Biochemist: One phenylalanine stands out in this site on arsenate reductase, on a helix crowded with charged side chains. Our minibinder has 82 residues.

The target sequence is: MASILFLCTGNSCRSQMAEGWAKFLWQGQHDVYSAGLKAHGLNPYAVRVMKEAGVDISQQKSQVIDDVPWQSMDYVTTVCGHADEHCPSLPVKAKKIHHPFDDPPRLAQDLTDEEEILFVYRRVRDEIRDFLDGWEGMKQ

The starting binder is: QRRIRLRDMSPAEFDEFGIRLYRYFKRAARRNPEAALERLERIARRLNPDNSRYYAAILRMFRRYLRRLADSSSSSEEEEED

This is the structural model for those sequences.
């Protein structure tokens, strides 16, 4: 049993998908949280592509670091470069892991066709799954 | 010469390839959906199987789109803008 926090800038997409995947893949064996430097709300495309993969994140909260028990985490994983560069100095014993993923809203910023938009969200969704499925410390 | 090599595509190359392929098939499917599907399947057989999850996502996207065209007349869901 470990406590894991996923950090992103807005806690809207990548960290939300990571929380969803981790809860699903690890079957409740660990306490999983996500948070951001700001709380920008849950991204509807992220909800939609996770649901396509069988994971319902629609009830997850977009929240800031202070809304989670960050002092007691075993792992703090930053999932975007911006959060890692601007991550507050957390005075914790947590192991800090940096594993950045591409930003789906930025990838989709010039796309107008919904299938193209979902395509880039699905790629990042699946890369996050691969990372968590291969997480050596969590496999038994 | 077919230069479709997905074995070690970067994420950016994968996105560009998938979107470009999808746009091509949208155009082709408007003229002949059955021929477009056959061509897609030929291309898919040449894709690197090591990336099978991404291949399935691309194929699912195209098959879903082509099925929608076959079930109804083309909709104005998208214009030729980028």
């Amino acid at each position: 049993m470990a406590s894991i926090l996923f950090l992103c800038t807005g806690n809207s997409c990548r960290s939300q998908m990571a929380e969803g995947w981790a809860k699903f893949l690890w079957q409740g064996q660990h306490d999983v949280y996500s948070a951001g430097l700001k709380a920008h709300g849950l991204n509807p495309y992220a909800v939609r592509v996770m649901k396509e993969a069988g994971v319902d994140i629609s009830q997850q909260k977009s929240q800031v670091i202070d809304d989670v028990p960050w002092q007691s985490m075993d792992y703090v994983t930053t999932v975007c470069g911006h959060a890692d560069e601007h991550c507050p100095s957390l005075p914790v014993k947590a192991k800090k892991i940096h594993h950045p993923f591409d930003d789906p809203p930025r990838l989709a910023q010039d796309l107008t066709d919904e299938e193209e938009i979902l395509f880039v969200y699905r790629r990042v969704r699946d890369e996050i799954r691969d990372f968590l499925d291969g997480w050596e410390g969590m496999k038994q | 010469q077919r230069r479709i090599r997905l074995r070690d595509m970067s994420p950016a190359e994968f996105d560009e390839f998938g979107i470009r392929l999808y746009r091509y098939f949208k155009r082709a499917a408007r003229r002949n959906p059955e021929a477009a599907l056959e061509r897609l399947e030929r291309i898919a057989r040449r894709l690197n199987p090591d990336n099978s999850r991404y291949y399935a996502a691309i194929l699912r996207m195209f098959r879903r789109y082509l099925r929608r065209l076959a079930d109804s007349s083309s909709s104005s869901e998208e214009e030729e803008e980028d």

How do they meet?

Structural biologist: All structures and binding effects here are computed, not measured. That phenylalanine is the target's F119, flanked by acidic D113, E115 and E116 toward one end and by R122, R123 and D126 toward the other. The binder covers this stretch with helix 1 (positions 11 to 26) and helix 3 (53 to 64). Mutations are always in the binder, and each mutant is compared with the parent sequence, the best design so far.

Biochemist: Is Y22H with K26F expected to increase affinity?

Structural biologist: No, a large decrease is expected. In the parent, helix 1 holds the target's D113 through a hydrogen bond from Y22 and a salt bridge from K26. The mutant cannot be placed reliably, so its contacts are unknown.

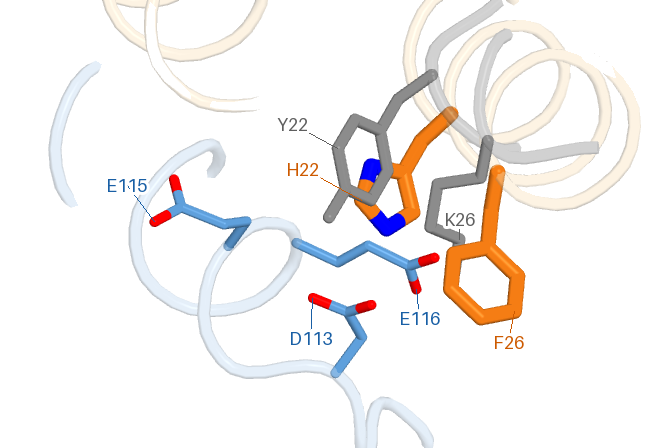
Y22H and K26F overlaid on the parent's pose near D113, E115 and E116, with old side chains gray, new ones orange and target residues blue. Here and below, any dashes link polar atoms that lie close in one sampled model; the text follows the consensus of the predictions, so the two can differ.

Biochemist: I only have budget for improvements. Does D15T with Y54N qualify?

Structural biologist: It doesn't; predicted binding goes down. D15 lies against the target's V120 and forms a salt bridge with R123, whereas neutral threonine keeps only a hydrogen bond to R123. On helix 3, Y54N gives up another R123 contact. Either loss could matter.

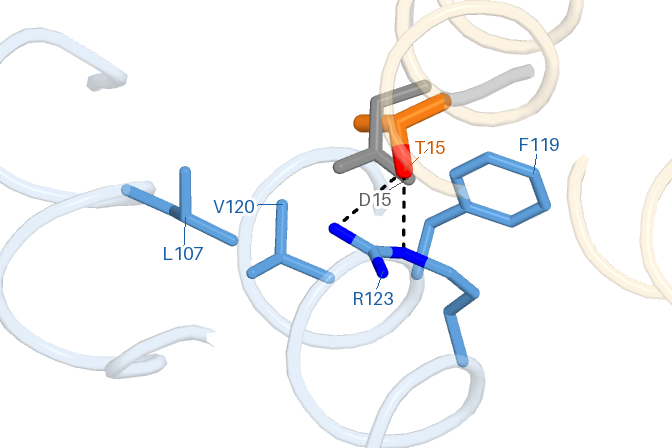
D15T beside the target's F119, V120 and R123.

Biochemist: Is binding impaired by F14Q with R53D?

Structural biologist: Not at all; it's predicted to be enhanced, and this becomes the parent sequence. F14 leaves the target's F119 and R123, R53 leaves D126 and D130, and neither replacement finds a steady partner. The contacts don't explain the gain.

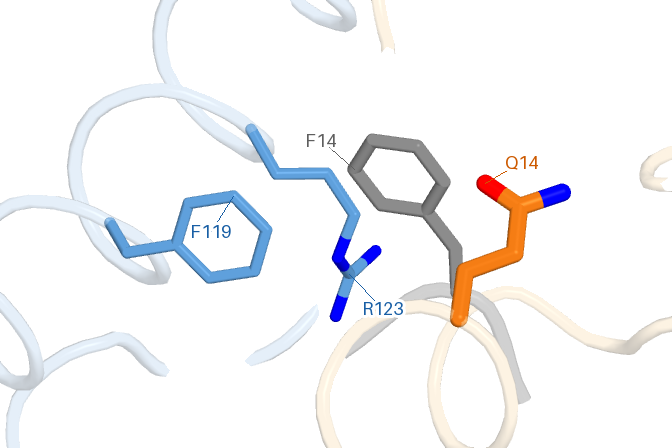
F14Q near the target's F119 and R123.

Biochemist: Classify G18V with R23M: enhancing, neutral or detrimental?

Structural biologist: Strongly detrimental in the prediction, with no dependable placement. On helix 1, G18 just grazes the target's F119, so valine may crowd it, and methionine cannot replace R23's salt bridge with E116.

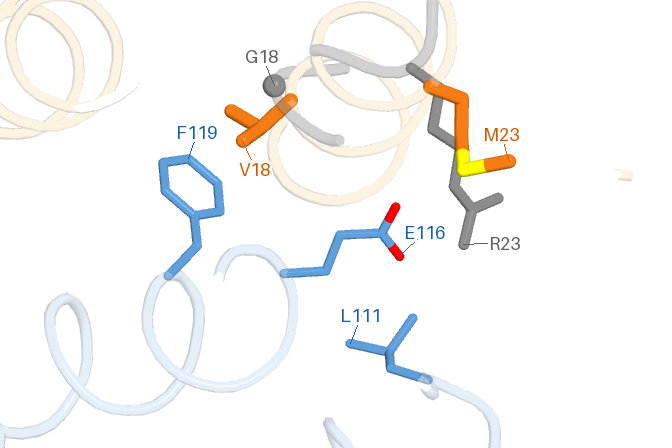
G18V and R23M overlaid on the parent's pose near L111, E116 and F119.

Biochemist: Does D15S with R64Y reduce affinity?

Structural biologist: Yes, predicted affinity drops sharply, and the binding arrangement becomes uncertain. Two salt bridges lose their charged binder partner: D15's with the target's R123, and R64's with E115. I can't separate their effects.

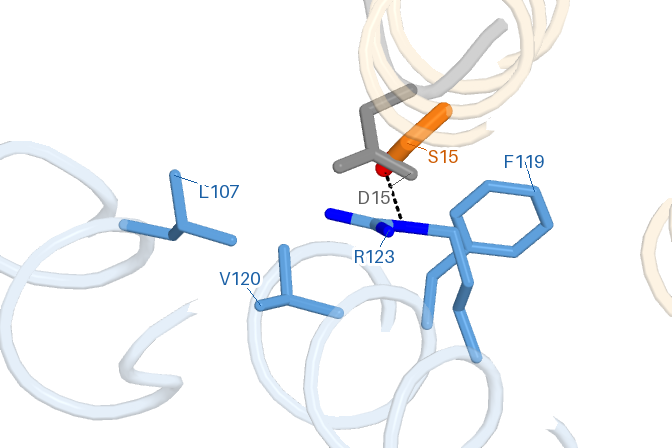
D15S beside the target's F119, V120 and R123.

Biochemist: Would swapping the parent for G18N with K26Y improve our hit?

Structural biologist: No, a major predicted setback, without a trustworthy model of the complex. Asparagine adds bulk close to the target's F119, and tyrosine lacks the charge that pairs K26 with D113 and E116. Both substitutions at G18 accompany large losses, which may mean space is tight.

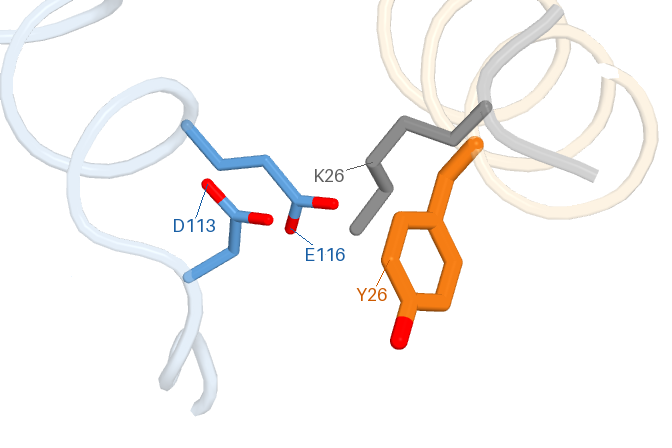
K26Y overlaid on the parent's pose near D113 and E116.

Biochemist: Is P11L with R23K expected to increase affinity?

Structural biologist: No, a steep decrease is expected, and the binder's position is unresolved. The parent's P11 rests against the target's R123, while R23 pairs with E116. Lysine keeps the charge but is shorter and lacks arginine's forked tip. That, or the larger leucine, might be responsible.

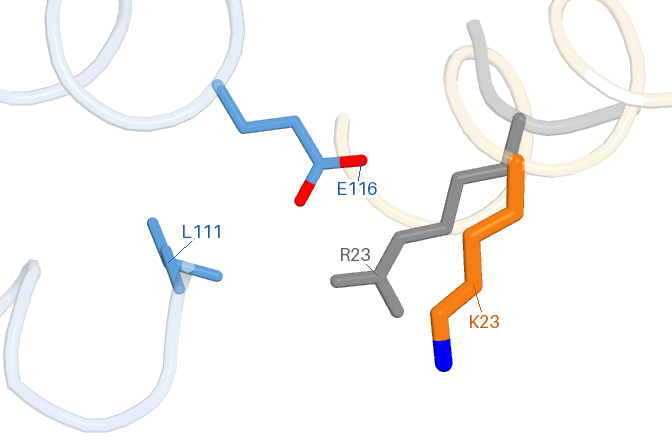
R23K overlaid on the parent's pose near L111 and E116.

Biochemist: Does A12R with R64A earn a place in my budget?

Structural biologist: It does; computed binding goes up, so both mutations carry forward. R12 reaches the target's D102 for a salt bridge, where alanine had no steady contact. A64 still touches E115, giving up a salt bridge but also a positive charge near R122. The binder's A57 now meets F119, and R60 pairs with E52, though it sits near R122 itself. The new pairings or relieved repulsion could explain the gain.

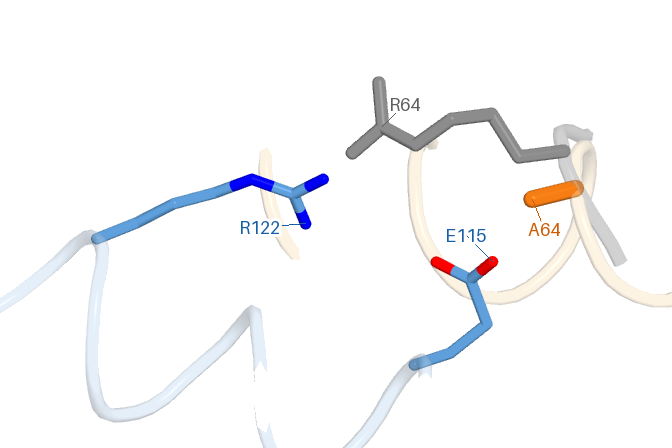
R64A near the target's E115 and R122.

Biochemist: Is binding impaired by R12M with R23H?

Structural biologist: Yes, the model has it impaired. M12 trades the salt bridge to the target's D102 for contact with L107, and H23 keeps only a hydrogen bond to E116. Losing two charge pairs is a plausible cause.

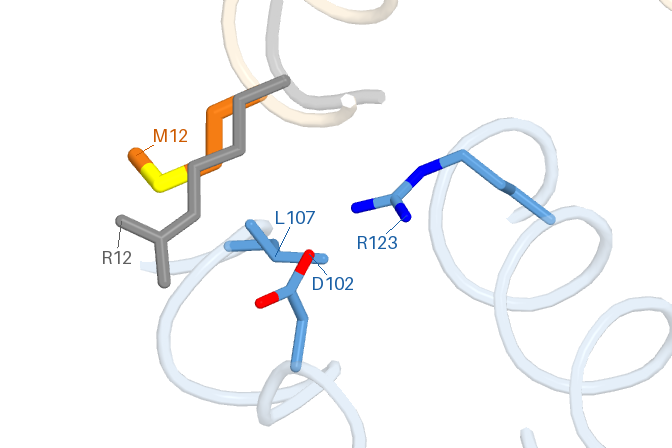
R12M among the target's D102, L107 and R123.

Biochemist: How would you classify D15I with E16A?

Structural biologist: Predicted to be severely detrimental, with no convincing docking. Isoleucine cannot form D15's salt bridge to the target's R123. E16, next along helix 1, has no steady target contact, so any role it plays is unclear.

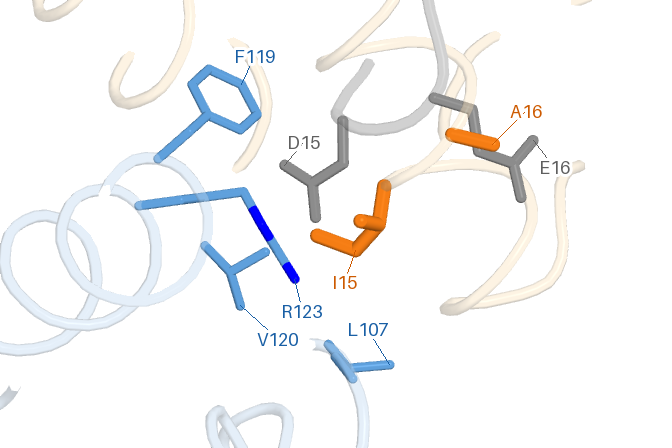
D15I and E16A near the target's F119, V120 and R123.

Biochemist: Does D15I with I58V reduce affinity?

Structural biologist: No, predicted affinity seems steady, and the parent stays. I15 nestles against the target's F119 and R123, V58 keeps helix 3's contact with F119, and the binder's Q14 gains a hydrogen bond to R123. These may offset the lost salt bridge, so D15I alone needn't explain the previous drop.

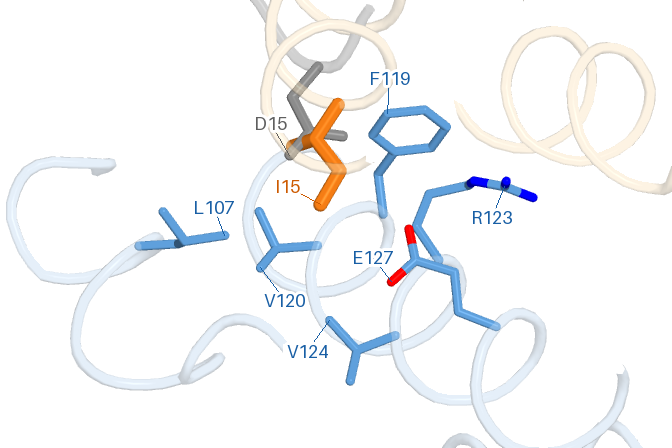
D15I beside the target's F119, V120 and R123.

Biochemist: Would swapping in P11G with A57N improve our hit?

Structural biologist: Yes, a predicted improvement, and our new parent sequence. Where proline leans on the target's R123, glycine's backbone hydrogen-bonds to it. N57 keeps alanine's contact with F119, adds R122 and hydrogen-bonds to D126; a small amide plausibly suits this border between ring and charges. The binder's Q14 now touches R123, and D53 pairs with R129, despite lying near D126. R12 loses its bridge to D102. Neither mutation can take sole credit.

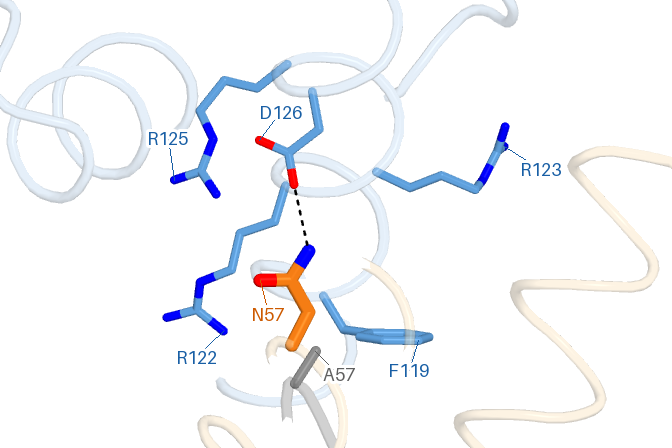
A57N among the target's F119, R122 and D126.

Biochemist: Is G11Y with Q14I expected to increase affinity?

Structural biologist: No, a decrease is expected. Y11 lies against the target's R123 and E127 but loses the backbone hydrogen bond, and I14 loses glutamine's contact with R123. That arginine may prefer polar partners here.

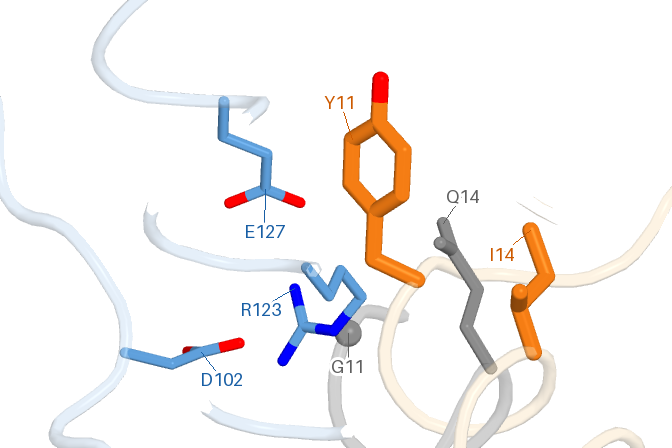
G11Y and Q14I near the target's R123 and E127.

Biochemist: On the same budget, does G11D with N57W qualify?

Structural biologist: It doesn't; predicted binding falls a long way, and no credible pose emerges. Tryptophan may be too large for N57's spot among the target's F119, R122 and D126, or aspartate may disturb G11's backbone bond to R123.

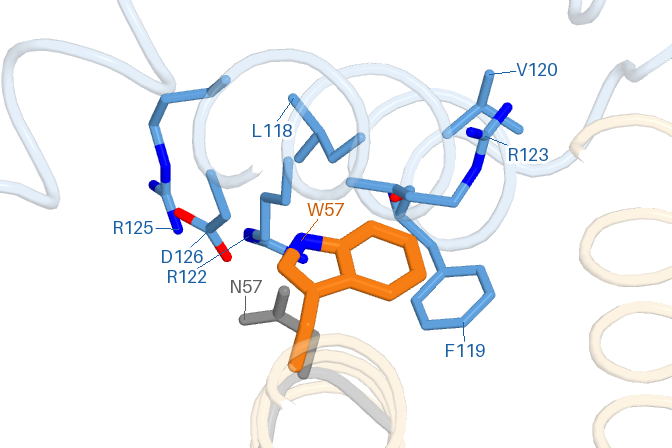
N57W overlaid on the parent's pose near F119, R122 and D126.

Biochemist: Is binding impaired by Y22F with K26A?

Structural biologist: No, it's predicted to be preserved, and we keep the parent. F22 still touches the target's E116, but both the hydrogen bond and the salt bridge to D113 disappear. Those bonds therefore look dispensable. The earlier losses involving these positions may instead reflect bulky rings at 26, histidine at 22 or the accompanying G18N.

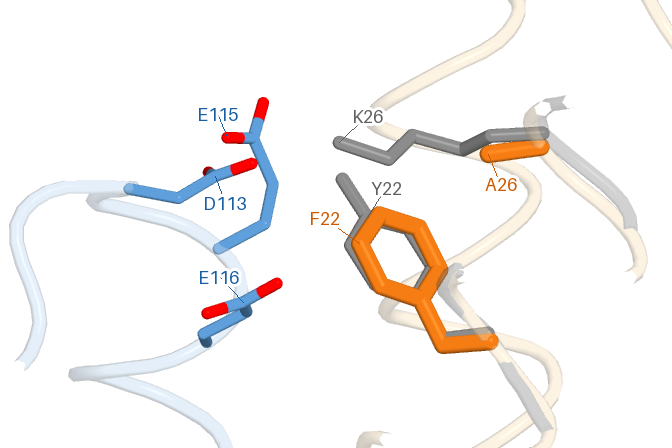
Y22F and K26A near the target's D113, E115 and E116.

Biochemist: Is D15H with D53I enhancing, neutral or detrimental?

Structural biologist: Heavily detrimental, by the prediction. H15 still touches the target's V120 and R123, but without the salt bridge. I53 meets D126 and gives up the bridge to R129. The binder's Q14, I19 and M61 each shed a contact too, suggesting wider loosening.

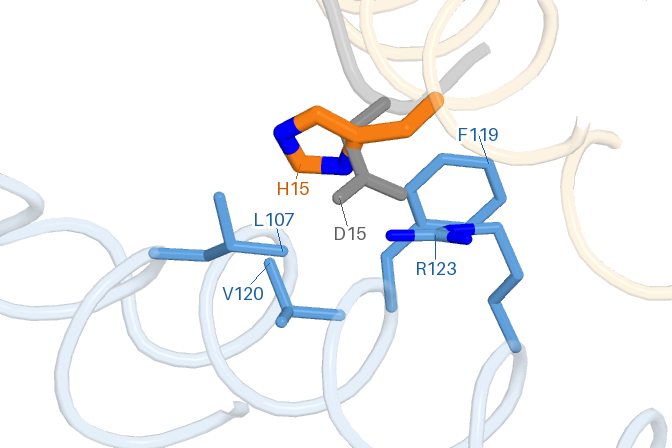
D15H beside the target's F119, V120 and R123.

Biochemist: Does D53K with M61Y reduce affinity?

Structural biologist: Yes, modelled affinity falls greatly. K53 only brushes the target's R129, now a like charge. Y61 abandons methionine's place against E115, E116 and F119 to hydrogen-bond with E52 and touch R122, and the binder's N57 loses F119 and R122. Although Y22 and Y54 gain contacts, helix 3 appears less well seated.

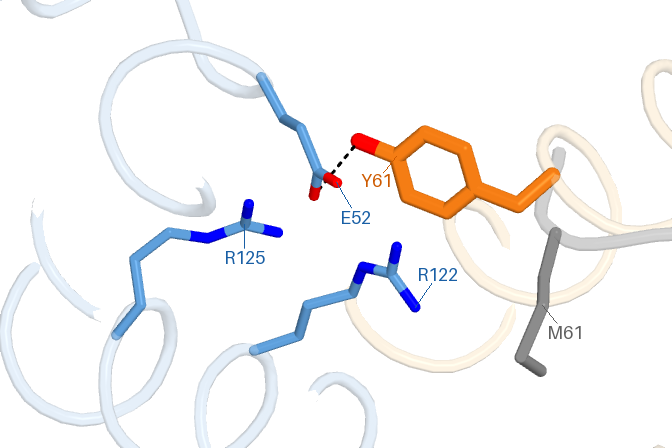
M61Y near the target's E52 and R122, with the old binder overlaid on the new pose.

Biochemist: Which design comes out best overall?

Structural biologist: The one carrying P11G, A12R, F14Q, R53D, A57N and R64A. It is predicted to bind far better than the start, with a confidently modelled interface.

Its sequence is: QRRIRLRDMSGREQDEFGIRLYRYFKRAARRNPEAALERLERIARRLNPDNSDYYANILRMFRAYLRRLADSSSSSEEEEED

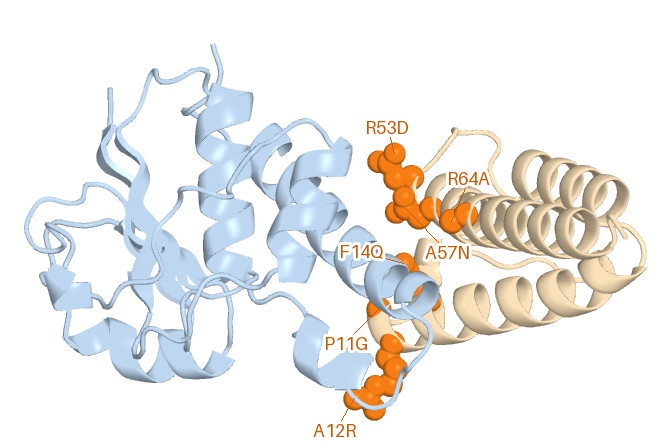
The final complex, with the target pale blue, the binder pale orange and side chains that differ from the start as orange spheres.

Biochemist: What does this target want from a binder?

Structural biologist: The predictions favor surrounding the target's F119 with the binder's I19, Y54, I58 and M61, largely hydrophobic side chains, plus a compact asparagine at 57 that also reaches D126. Around that core, they favor matching charges: R23 for the target's E116, R68 for E114 and E115, D53 for R129 and D15 for R123, which also meets the binder's G11 and Q14.

There is some latitude. Isoleucine at 15 is tolerated alongside valine at 58, as is phenylalanine at 22 alongside alanine at 26. The predictions favor keeping 11, 18 and 64 small, and disfavor replacing R23 or placing aromatic rings at 26, 57 or 61. Because every mutant carries two changes, each of these preferences is an inference.